# Editing a minibinder against TsaB

The target was TsaB from Calditrichota, the dimerization subunit of the tRNA (adenosine(37)-N6)-threonylcarbamoyltransferase complex. The site was a mostly helical surface, which a 90-residue minibinder met with its first and third helices. All structures and binding outcomes described here were computed, and none came from experiment.

Target sequence: MILAIETSSTLCSVSFWENGKTFAEYESDAPMQHATLIGQFVEKGLKELKNPPRLVAVAIGPGSFTGLRIGLSYAQGFCFGREIPIVGVSNHQVLASQKISKTKETFTIIDARRNEVYLAKHKNDEIFEIESHQIIAIENLVEHIPTSAQLIGQQGIAIPENIVSELNEKGIDLKLDVKYSAAKVAQIGKIKSEKIGNDNIETIEPMYIRPFAGVQ

Starting binder: HTPRLQKINDLKDILFAQLDAISGAVEDTLKIANKKDKKELRRLVSRMQNLIDYLQNAVETGIEDVDLEKVDKDFQRNFKKLVKLIKRIR

A model of the two together, with the target as the first chain:
Amino acid sequence: MILAIETSSTLCSVSFWENGKTFAEYESDAPMQHATLIGQFVEKGLKELKNPPRLVAVAIGPGSFTGLRIGLSYAQGFCFGREIPIVGVSNHQVLASQKISKTKETFTIIDARRNEVYLAKHKNDEIFEIESHQIIAIENLVEHIPTSAQLIGQQGIAIPENIVSELNEKGIDLKLDVKYSAAKVAQIGKIKSEKIGNDNIETIEPMYIRPFAGVQ
Amino acid sequence: HTPRLQKINDLKDILFAQLDAISGAVEDTLKIANKKDKKELRRLVSRMQNLIDYLQNAVETGIEDVDLEKVDKDFQRNFKKLVKLIKRIR
């Protein structure tokens, strides 16, 4: 059983998953409740399911700084206490897994606030490894994406209509309707664990591209 | 909340999640620990809970003069000790 956690946005998602099957999934889109909800969801799943987790897969962003730290801190506490391995999964990889085309270059976009976005380019491999990533001003987005690429983003991402029009005119395929889930984190985490290896539980940290303004 | 109170609350939530997540392992370990080790397990958890309670009280009373770096460092030190103790008892 893989225990997966997704708290990079307002969604709190916990999944007990194995080999393409979700055995239990608990979700709530309730701001400011991630810390309480994760524990409640995991406890409920542990009581309902007889198979203990063998791996924890946790979303590491980019995304909400506090949400990601809450999810990761929970995952670390759970894994340390039980000697269960941990694997971090980028939210860019989750988005890339929802690609439209098998052959087009895959780019993913995540809201970075302040009229900026996180942009990543991916390999077309089993886990959509990140080739490059950067933070850019949304006004410069079109020039960073080649023609005939596909751009994948989370549902509700705020992209100005004129930029959407420019992307379409450039021939870029858009999929901006991806919903996050812990099950998607589990799927990528399983493959990453098997093909690359697990993360170091003491050094794993959220993926931050923006220079951090301090721990304040 | 003010921005400062929000930061205090954020750290409280992060530390709460960490302690909450290990609590099941602590409970299981208490079942097999000797008297001395049970006392130490409980002491470490209590110190970590006290730090969480301190942050919560600051949020509830609007006290913003809290050294967040010191609280986090103290919590993590006790967490490391707790993990080491669990591994030794097992």

At the start, binder helix 1 ran from the target's T66, A35 and T36, past I70 and Y74, to G77, F78, G81 and R82. Binder helix 3 set F79 and V83 against the target's F80. Each mutant was made from, and compared with, the best design so far, called the working design.

## 1. D20N+F79Y

D20N+F79Y on the target: a large predicted impairment. In binder helix 3, F79 had rested against the target's G77 and F80, whereas tyrosine found no lasting contact. Position 20, in helix 1, only grazed the target's G39 and Y74 with either side chain. Burying a hydroxyl without a hydrogen-bond partner is costly, which made tyrosine the likelier cause, although the edits were not separated.

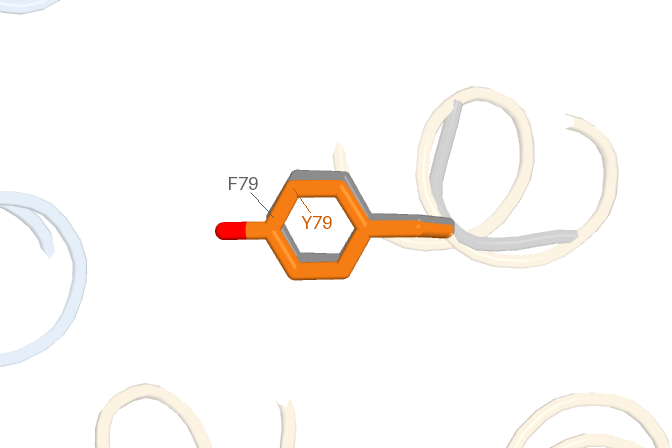
F79Y, with the old binder laid onto the new pose, the old side chain gray and the new one orange; target residues, blue in close-ups, are too distant to be drawn here. Throughout, dashed lines are the polar contacts of just the one model drawn; some don't hold up in repeat predictions, and the text doesn't count them.

## 2. F79Y+V83I

The F79Y+V83I mutant was predicted to bind the target far worse. Binder Y79 lost the target's F80 and only skimmed G77, while I83 stayed against F80. Binder I22 and K87 also reached F80, but I14, A17 and A21 lost the target's I70, Y74 and F78, respectively. A second poor result with tyrosine suggested that it disturbed the seating of the helices, though the bulkier I83 may have contributed.

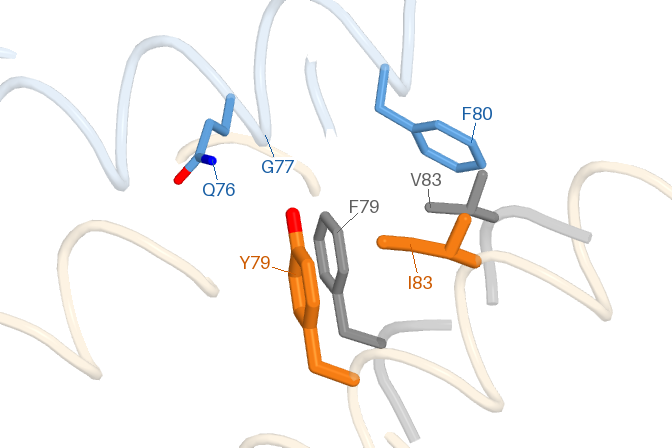
F79Y+V83I beside the target's Q76, G77 and F80.

## 3. R43K+V83A

With R43K+V83A, the computed affinity for the target rose, and this mutant became the working design. Binder position 43, in helix 2, had no persistent target contact as arginine or lysine. At binder position 83, alanine met the target's F80 just as valine had. A smaller side chain may have let helix 3 settle more comfortably, but the contacts did not explain the gain, and neither edit was tested alone.

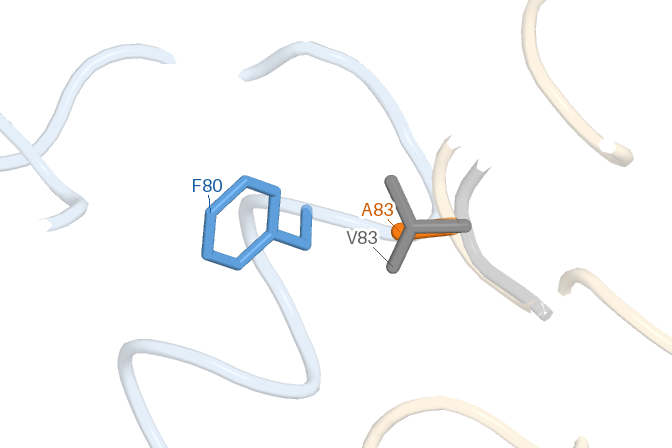
V83A beside the target's F80.

## 4. A21L

With A21L in place, predicted binding was weaker than for the working design. Binder A21 had nestled against the target's Y74, G77 and F78, its backbone hydrogen-bonded to R82. Leucine touched the same patch but lost that bond, and the pose shifted. Binder D10 came away from the target's T66, and D13 from A35. New contacts, including a hydrogen bond from binder Q18 to the target's S73, did not compensate. Leucine was probably too large for so close an approach.

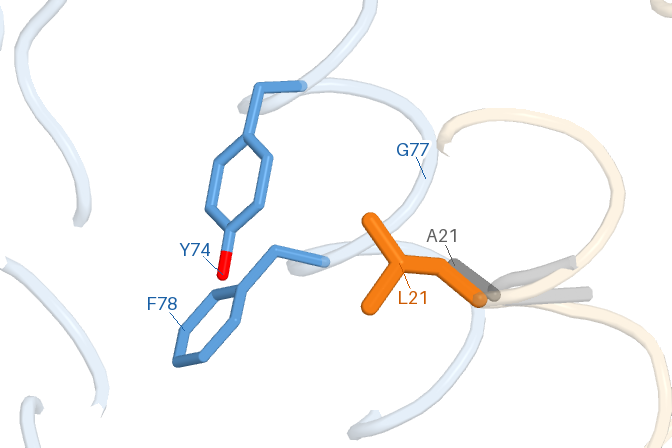
A21L near the target's Y74, G77 and F78, with the old binder laid onto the new pose.

## 5. A17G+R90W

A17G+R90W was expected to weaken the complex greatly. In helix 1, binder A17 had leaned on the target's Y74, which glycine scarcely reached. At the binder's C-terminus, R90 had donated a hydrogen bond to the backbone of the target's G81, and tryptophan made no stable contact. Either loss could have mattered, and glycine also tends to destabilize helices.

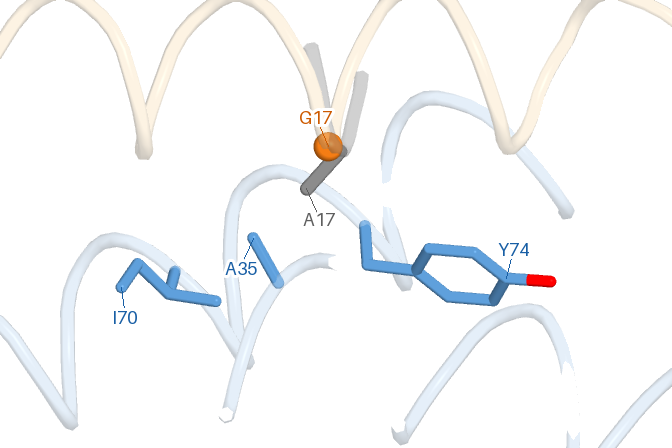
A17G among the target's A35, I70 and Y74.

## 6. D72Q

D72Q on the target: probably a wash, by prediction. Binder D72, in helix 3, had only brushed the target's R69, and glutamine made no lasting contact. An acid near an arginine can look like a useful charge pair, but this marginal one apparently contributed little. The working design kept D72.

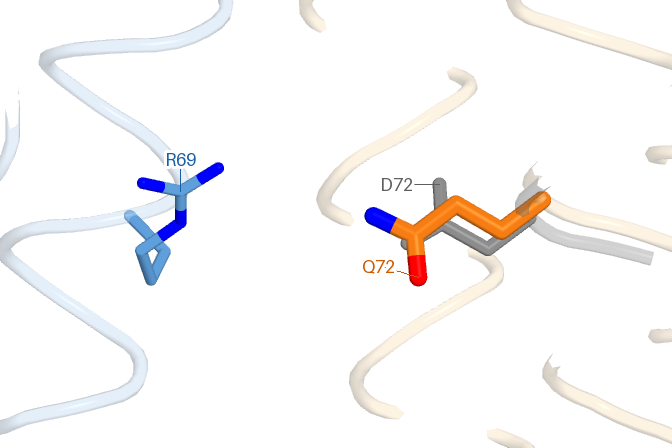
D72Q near the target's R69.

## 7. I22V+F79L

The I22V+F79L mutant was predicted to bind about as well as the working design and was not adopted. Binder I22 had covered the target's G77 and G81, while the shorter valine touched that area only lightly. Binder L79 kept the target's F80 but gave up G77, and binder A25 gained contact with the target's R82. Together, these smaller nonpolar side chains seemed adequate, so position 79 did not appear to need an aromatic ring.

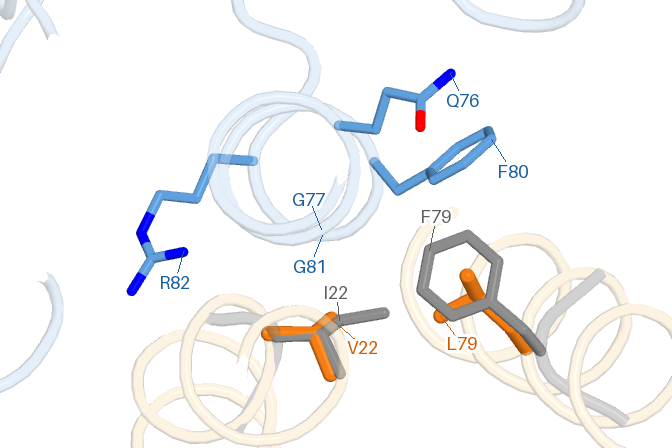
I22V+F79L beside the target's Q76, G77, F80, G81 and R82.

## 8. A17M+R90N

With A17M+R90N, the predicted affinity fell sharply. No reliable placement of the binder emerged, so the new contacts could not be read. Previously, binder A17 had met the target's Y74, and binder R90 the backbone of the target's G81. A long methionine may not have fitted where a methyl group sat, but the effect of changing R90 could not be separated from it.

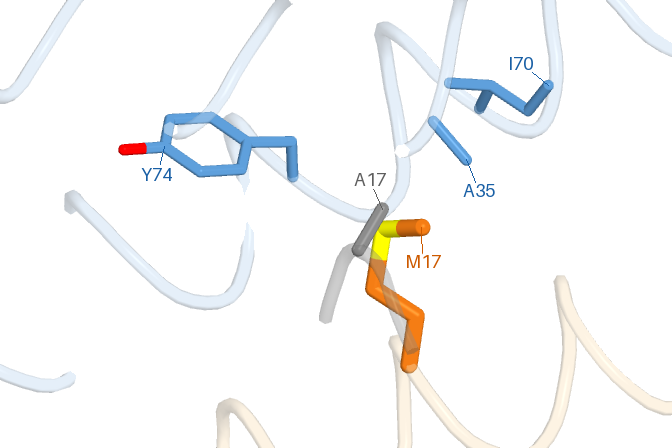
A17M with the target's A35, I70 and Y74.

## 9. D20E+A21I

With D20E+A21I in place, modelled binding was far weaker than for the working design. Again, the binder could not be positioned with confidence. Binder D20 had been peripheral, whereas A21 had sat tight against the target's Y74, G77 and F78. Given the leucine result, crowding by the branched isoleucine was a plausible cause, though D20E was not excluded.

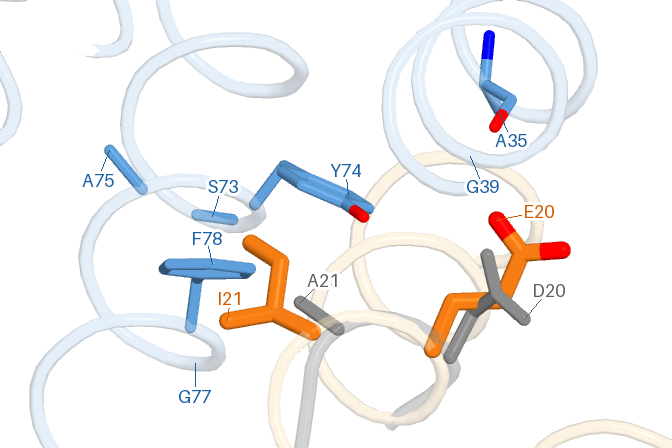
D20E+A21I laid onto the earlier design's pose, near target residues including G39, Y74, G77 and F78.

## 10. I22L

I22L was expected to weaken the complex. Binder I22 had lain snugly over the target's G77 and G81, but leucine made only glancing contact with them. Glycines leave a helix surface exposed and shallow, so a covering side chain needs a matching shape. Isoleucine and valine branch next to the backbone, while leucine branches one carbon farther out, which may have suited this surface less well.

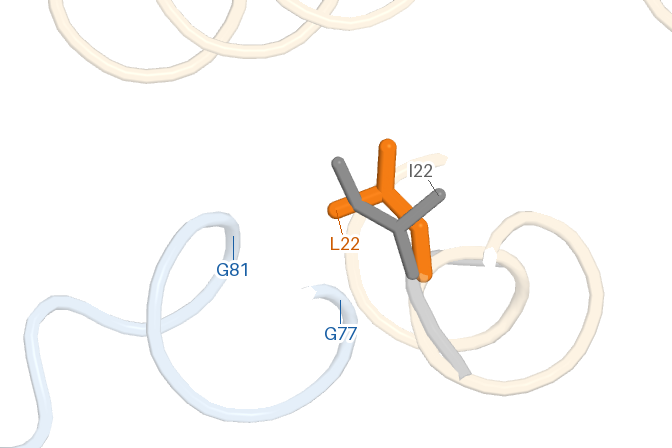
I22L over the target's G77 and G81.

## 11. D10S+R90T

D10S+R90T on the target: no appreciable change predicted, and neither edit was kept. Near the start of binder helix 1, serine preserved aspartate's contact and hydrogen bond with the target's T66, suggesting that a small polar group sufficed without a charge. Binder T90 lost the bond to the target's G81 backbone. That bond therefore looked dispensable, which pointed toward position 17 in mutants 5 and 8 without proving it responsible.

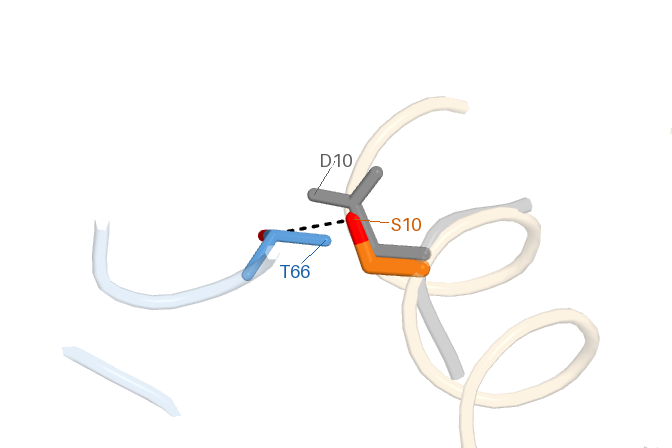
D10S beside the target's T66.

## 12. A21G

The A21G mutant was predicted to bind the target better and became the working design. Binder G21 gave up alanine's side-chain contacts, kept the backbone hydrogen bond to the target's R82, and formed a backbone-to-backbone hydrogen bond with the target's F78. Binder A17 gained the target's I70 as I14 lost it, and binder D20 settled against the target's Y74. Removing the methyl group probably let the helices draw closer, consistent with the poor results for larger residues here.

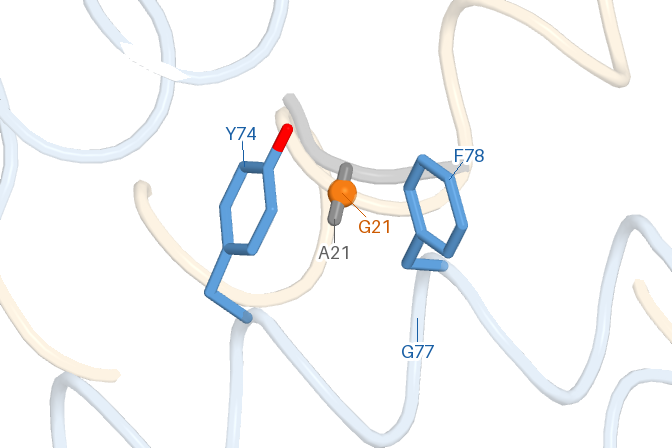
A21G against the target's Y74, G77 and F78.

## 13. D20S

With D20S, the computed affinity stayed about where it was. Serine rested against the target's Y74 as binder D20 now did. The contact apparently did not depend on a negative charge, and the working design stayed as it was.

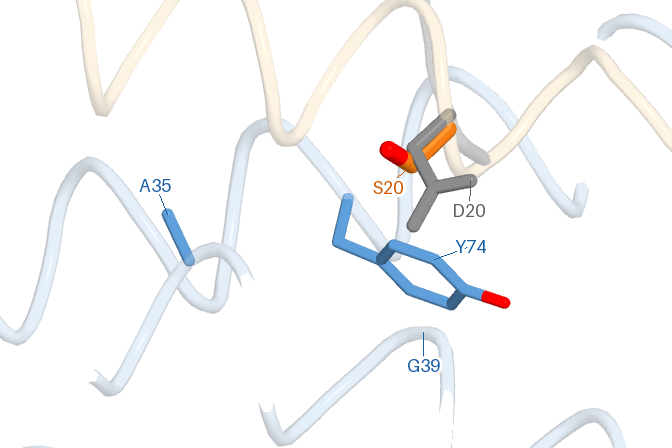
D20S near the target's A35, G39 and Y74.

## 14. D13Q+D20S

With D13Q+D20S in place, predicted binding was about the same as for the working design, and the pair was not adopted. Binder D13, in helix 1, had touched the target's A35 and I70. Glutamine kept only I70, but binder A17 picked up A35, and S20 still met the target's Y74. Since D20S alone had been neutral, D13Q seemed to make little difference either.

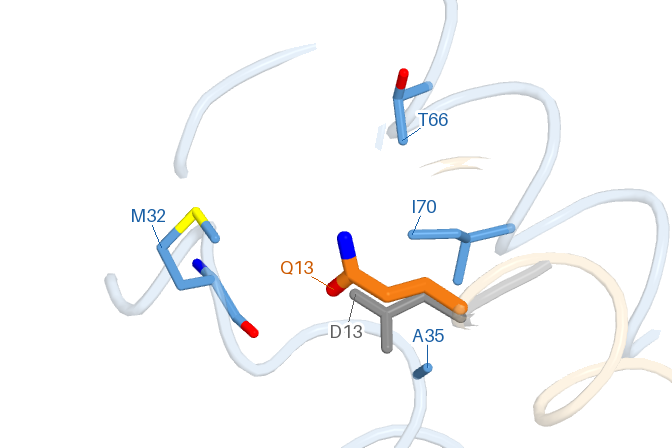
D13Q among the target's M32, A35, T66 and I70.

## 15. D20Q+F79L

D20Q+F79L was expected to leave the strength of the complex essentially unchanged, and was not carried forward. Binder Q20 stayed against the target's Y74, while L79 again held F80 and released G77. Binder A17 gained the target's A35, and binder Q18 hydrogen-bonded to the target's Q76. Leucine had now been tolerated at position 79 in two settings, suggesting that nonpolar contact with F80 was the main requirement.

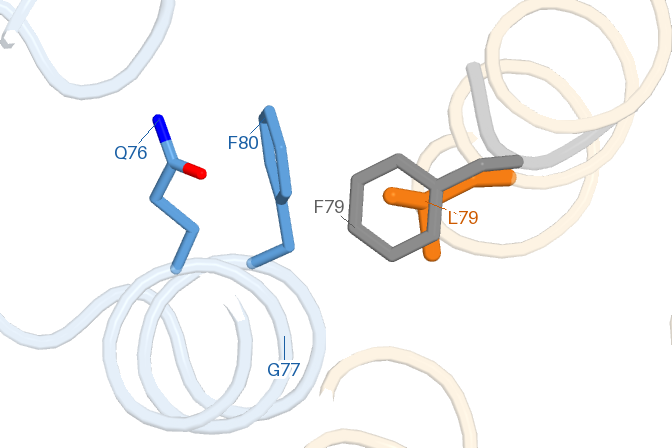
F79L beside the target's Q76, G77 and F80.

## 16. I22Q

I22Q on the target: a severe impairment, by prediction. At binder position 22, glutamine kept the target's G77 but lost G81. Binder I86 reached G81 instead, and I14 regained the target's I70, without rescuing the result. Glutamine lacks isoleucine's early branch and brings a polar amide that is costly to shield from water, so it probably covered the glycine patch poorly.

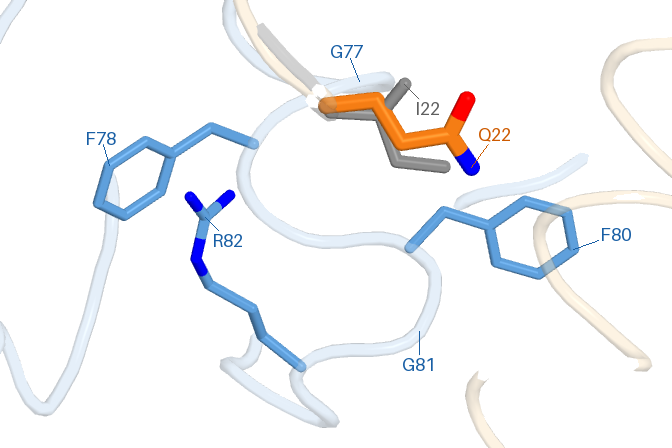
I22Q near the target's G77, F78, F80, G81 and R82.

## 17. F16Y

The F16Y mutant was predicted to bind about equally well, and F16 was retained. In binder helix 1, either ring lay against the target's A35 and T36. The added hydroxyl may have remained exposed to water here, unlike at position 79, where the same substitution had accompanied large predicted losses.

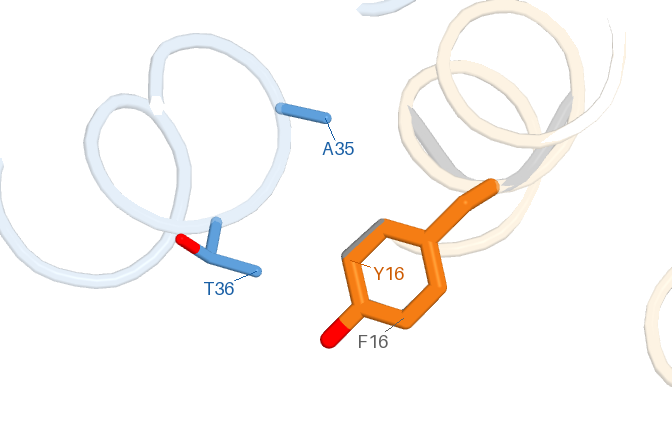
F16Y against the target's A35 and T36.

## 18. A17I+G24Q

With A17I+G24Q, the modelled affinity dropped steeply, and no dependable bound arrangement was found. Binder A17 had fitted against the target's I70 and Y74, while binder G24, farther along helix 1, had lightly touched the target's R82. Both edits added bulk to the face that approached the target. Crowding at position 17 would agree with the methionine result, but glutamine at 24 could also have interfered.

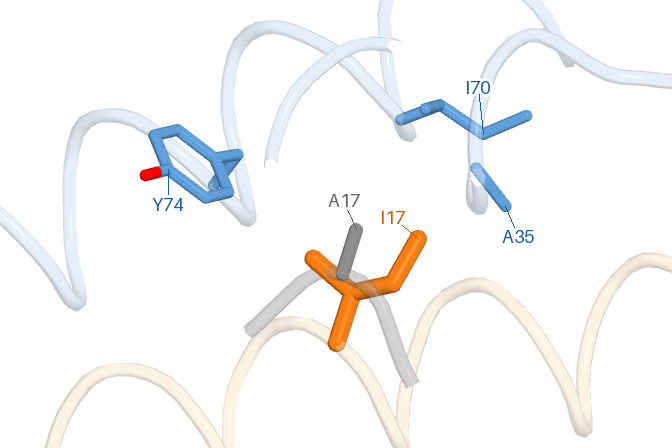
A17I among the target's A35, I70 and Y74.

## The resulting design

The best design was mutant 12, carrying A21G+R43K+V83A relative to the start. It was predicted to bind far better than the starting binder, with a confidently modelled interface.

Final binder: HTPRLQKINDLKDILFAQLDGISGAVEDTLKIANKKDKKELRKLVSRMQNLIDYLQNAVETGIEDVDLEKVDKDFQRNFKKLAKLIKRIR

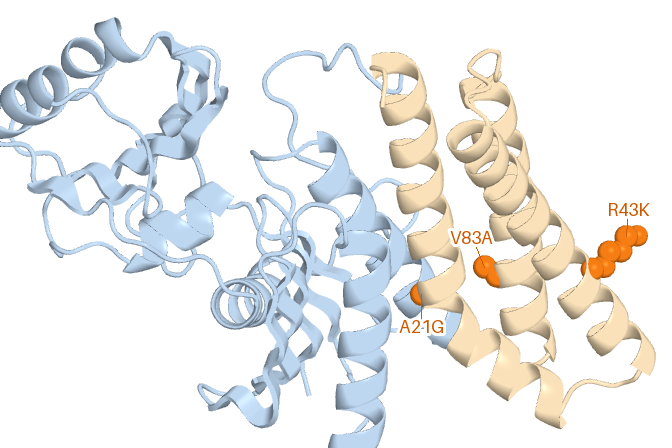
The whole final complex, with the target pale blue, the binder pale orange and the side chains that differ from the start as orange spheres.

## What this target wants from a binder

The predictions favored a helix lying very close to the target's Y74, G77, F78 and G81. Glycine did best at binder position 21, with backbone hydrogen bonds to the target's F78 and R82. Beside it, position 22 favored a nonpolar side chain branched near the backbone, covering the target's G77 and G81: isoleucine, or valine when paired with F79L. Alanine remained the preferred residue at binder position 17, against the target's I70 and Y74, though every alternative came with a second edit.

On helix 3, the predictions favored phenylalanine or leucine at position 79 against the target's F80. Alanine at binder position 83 met the same ring, but its apparent benefit was never separated from R43K.

The margins were more forgiving. Binder position 10 accepted aspartate or serine as a hydrogen-bond partner for the target's T66, and position 16 took phenylalanine or tyrosine over the target's A35 and T36. Binder positions 13, 20, 72 and 90 each tolerated at least one uncharged polar replacement.

The predictions argued most directly against bulk at binder position 21, and against leucine or glutamine at 22. On the evidence of paired edits, they also discouraged tyrosine at 79 and either enlarging or removing the methyl group at 17.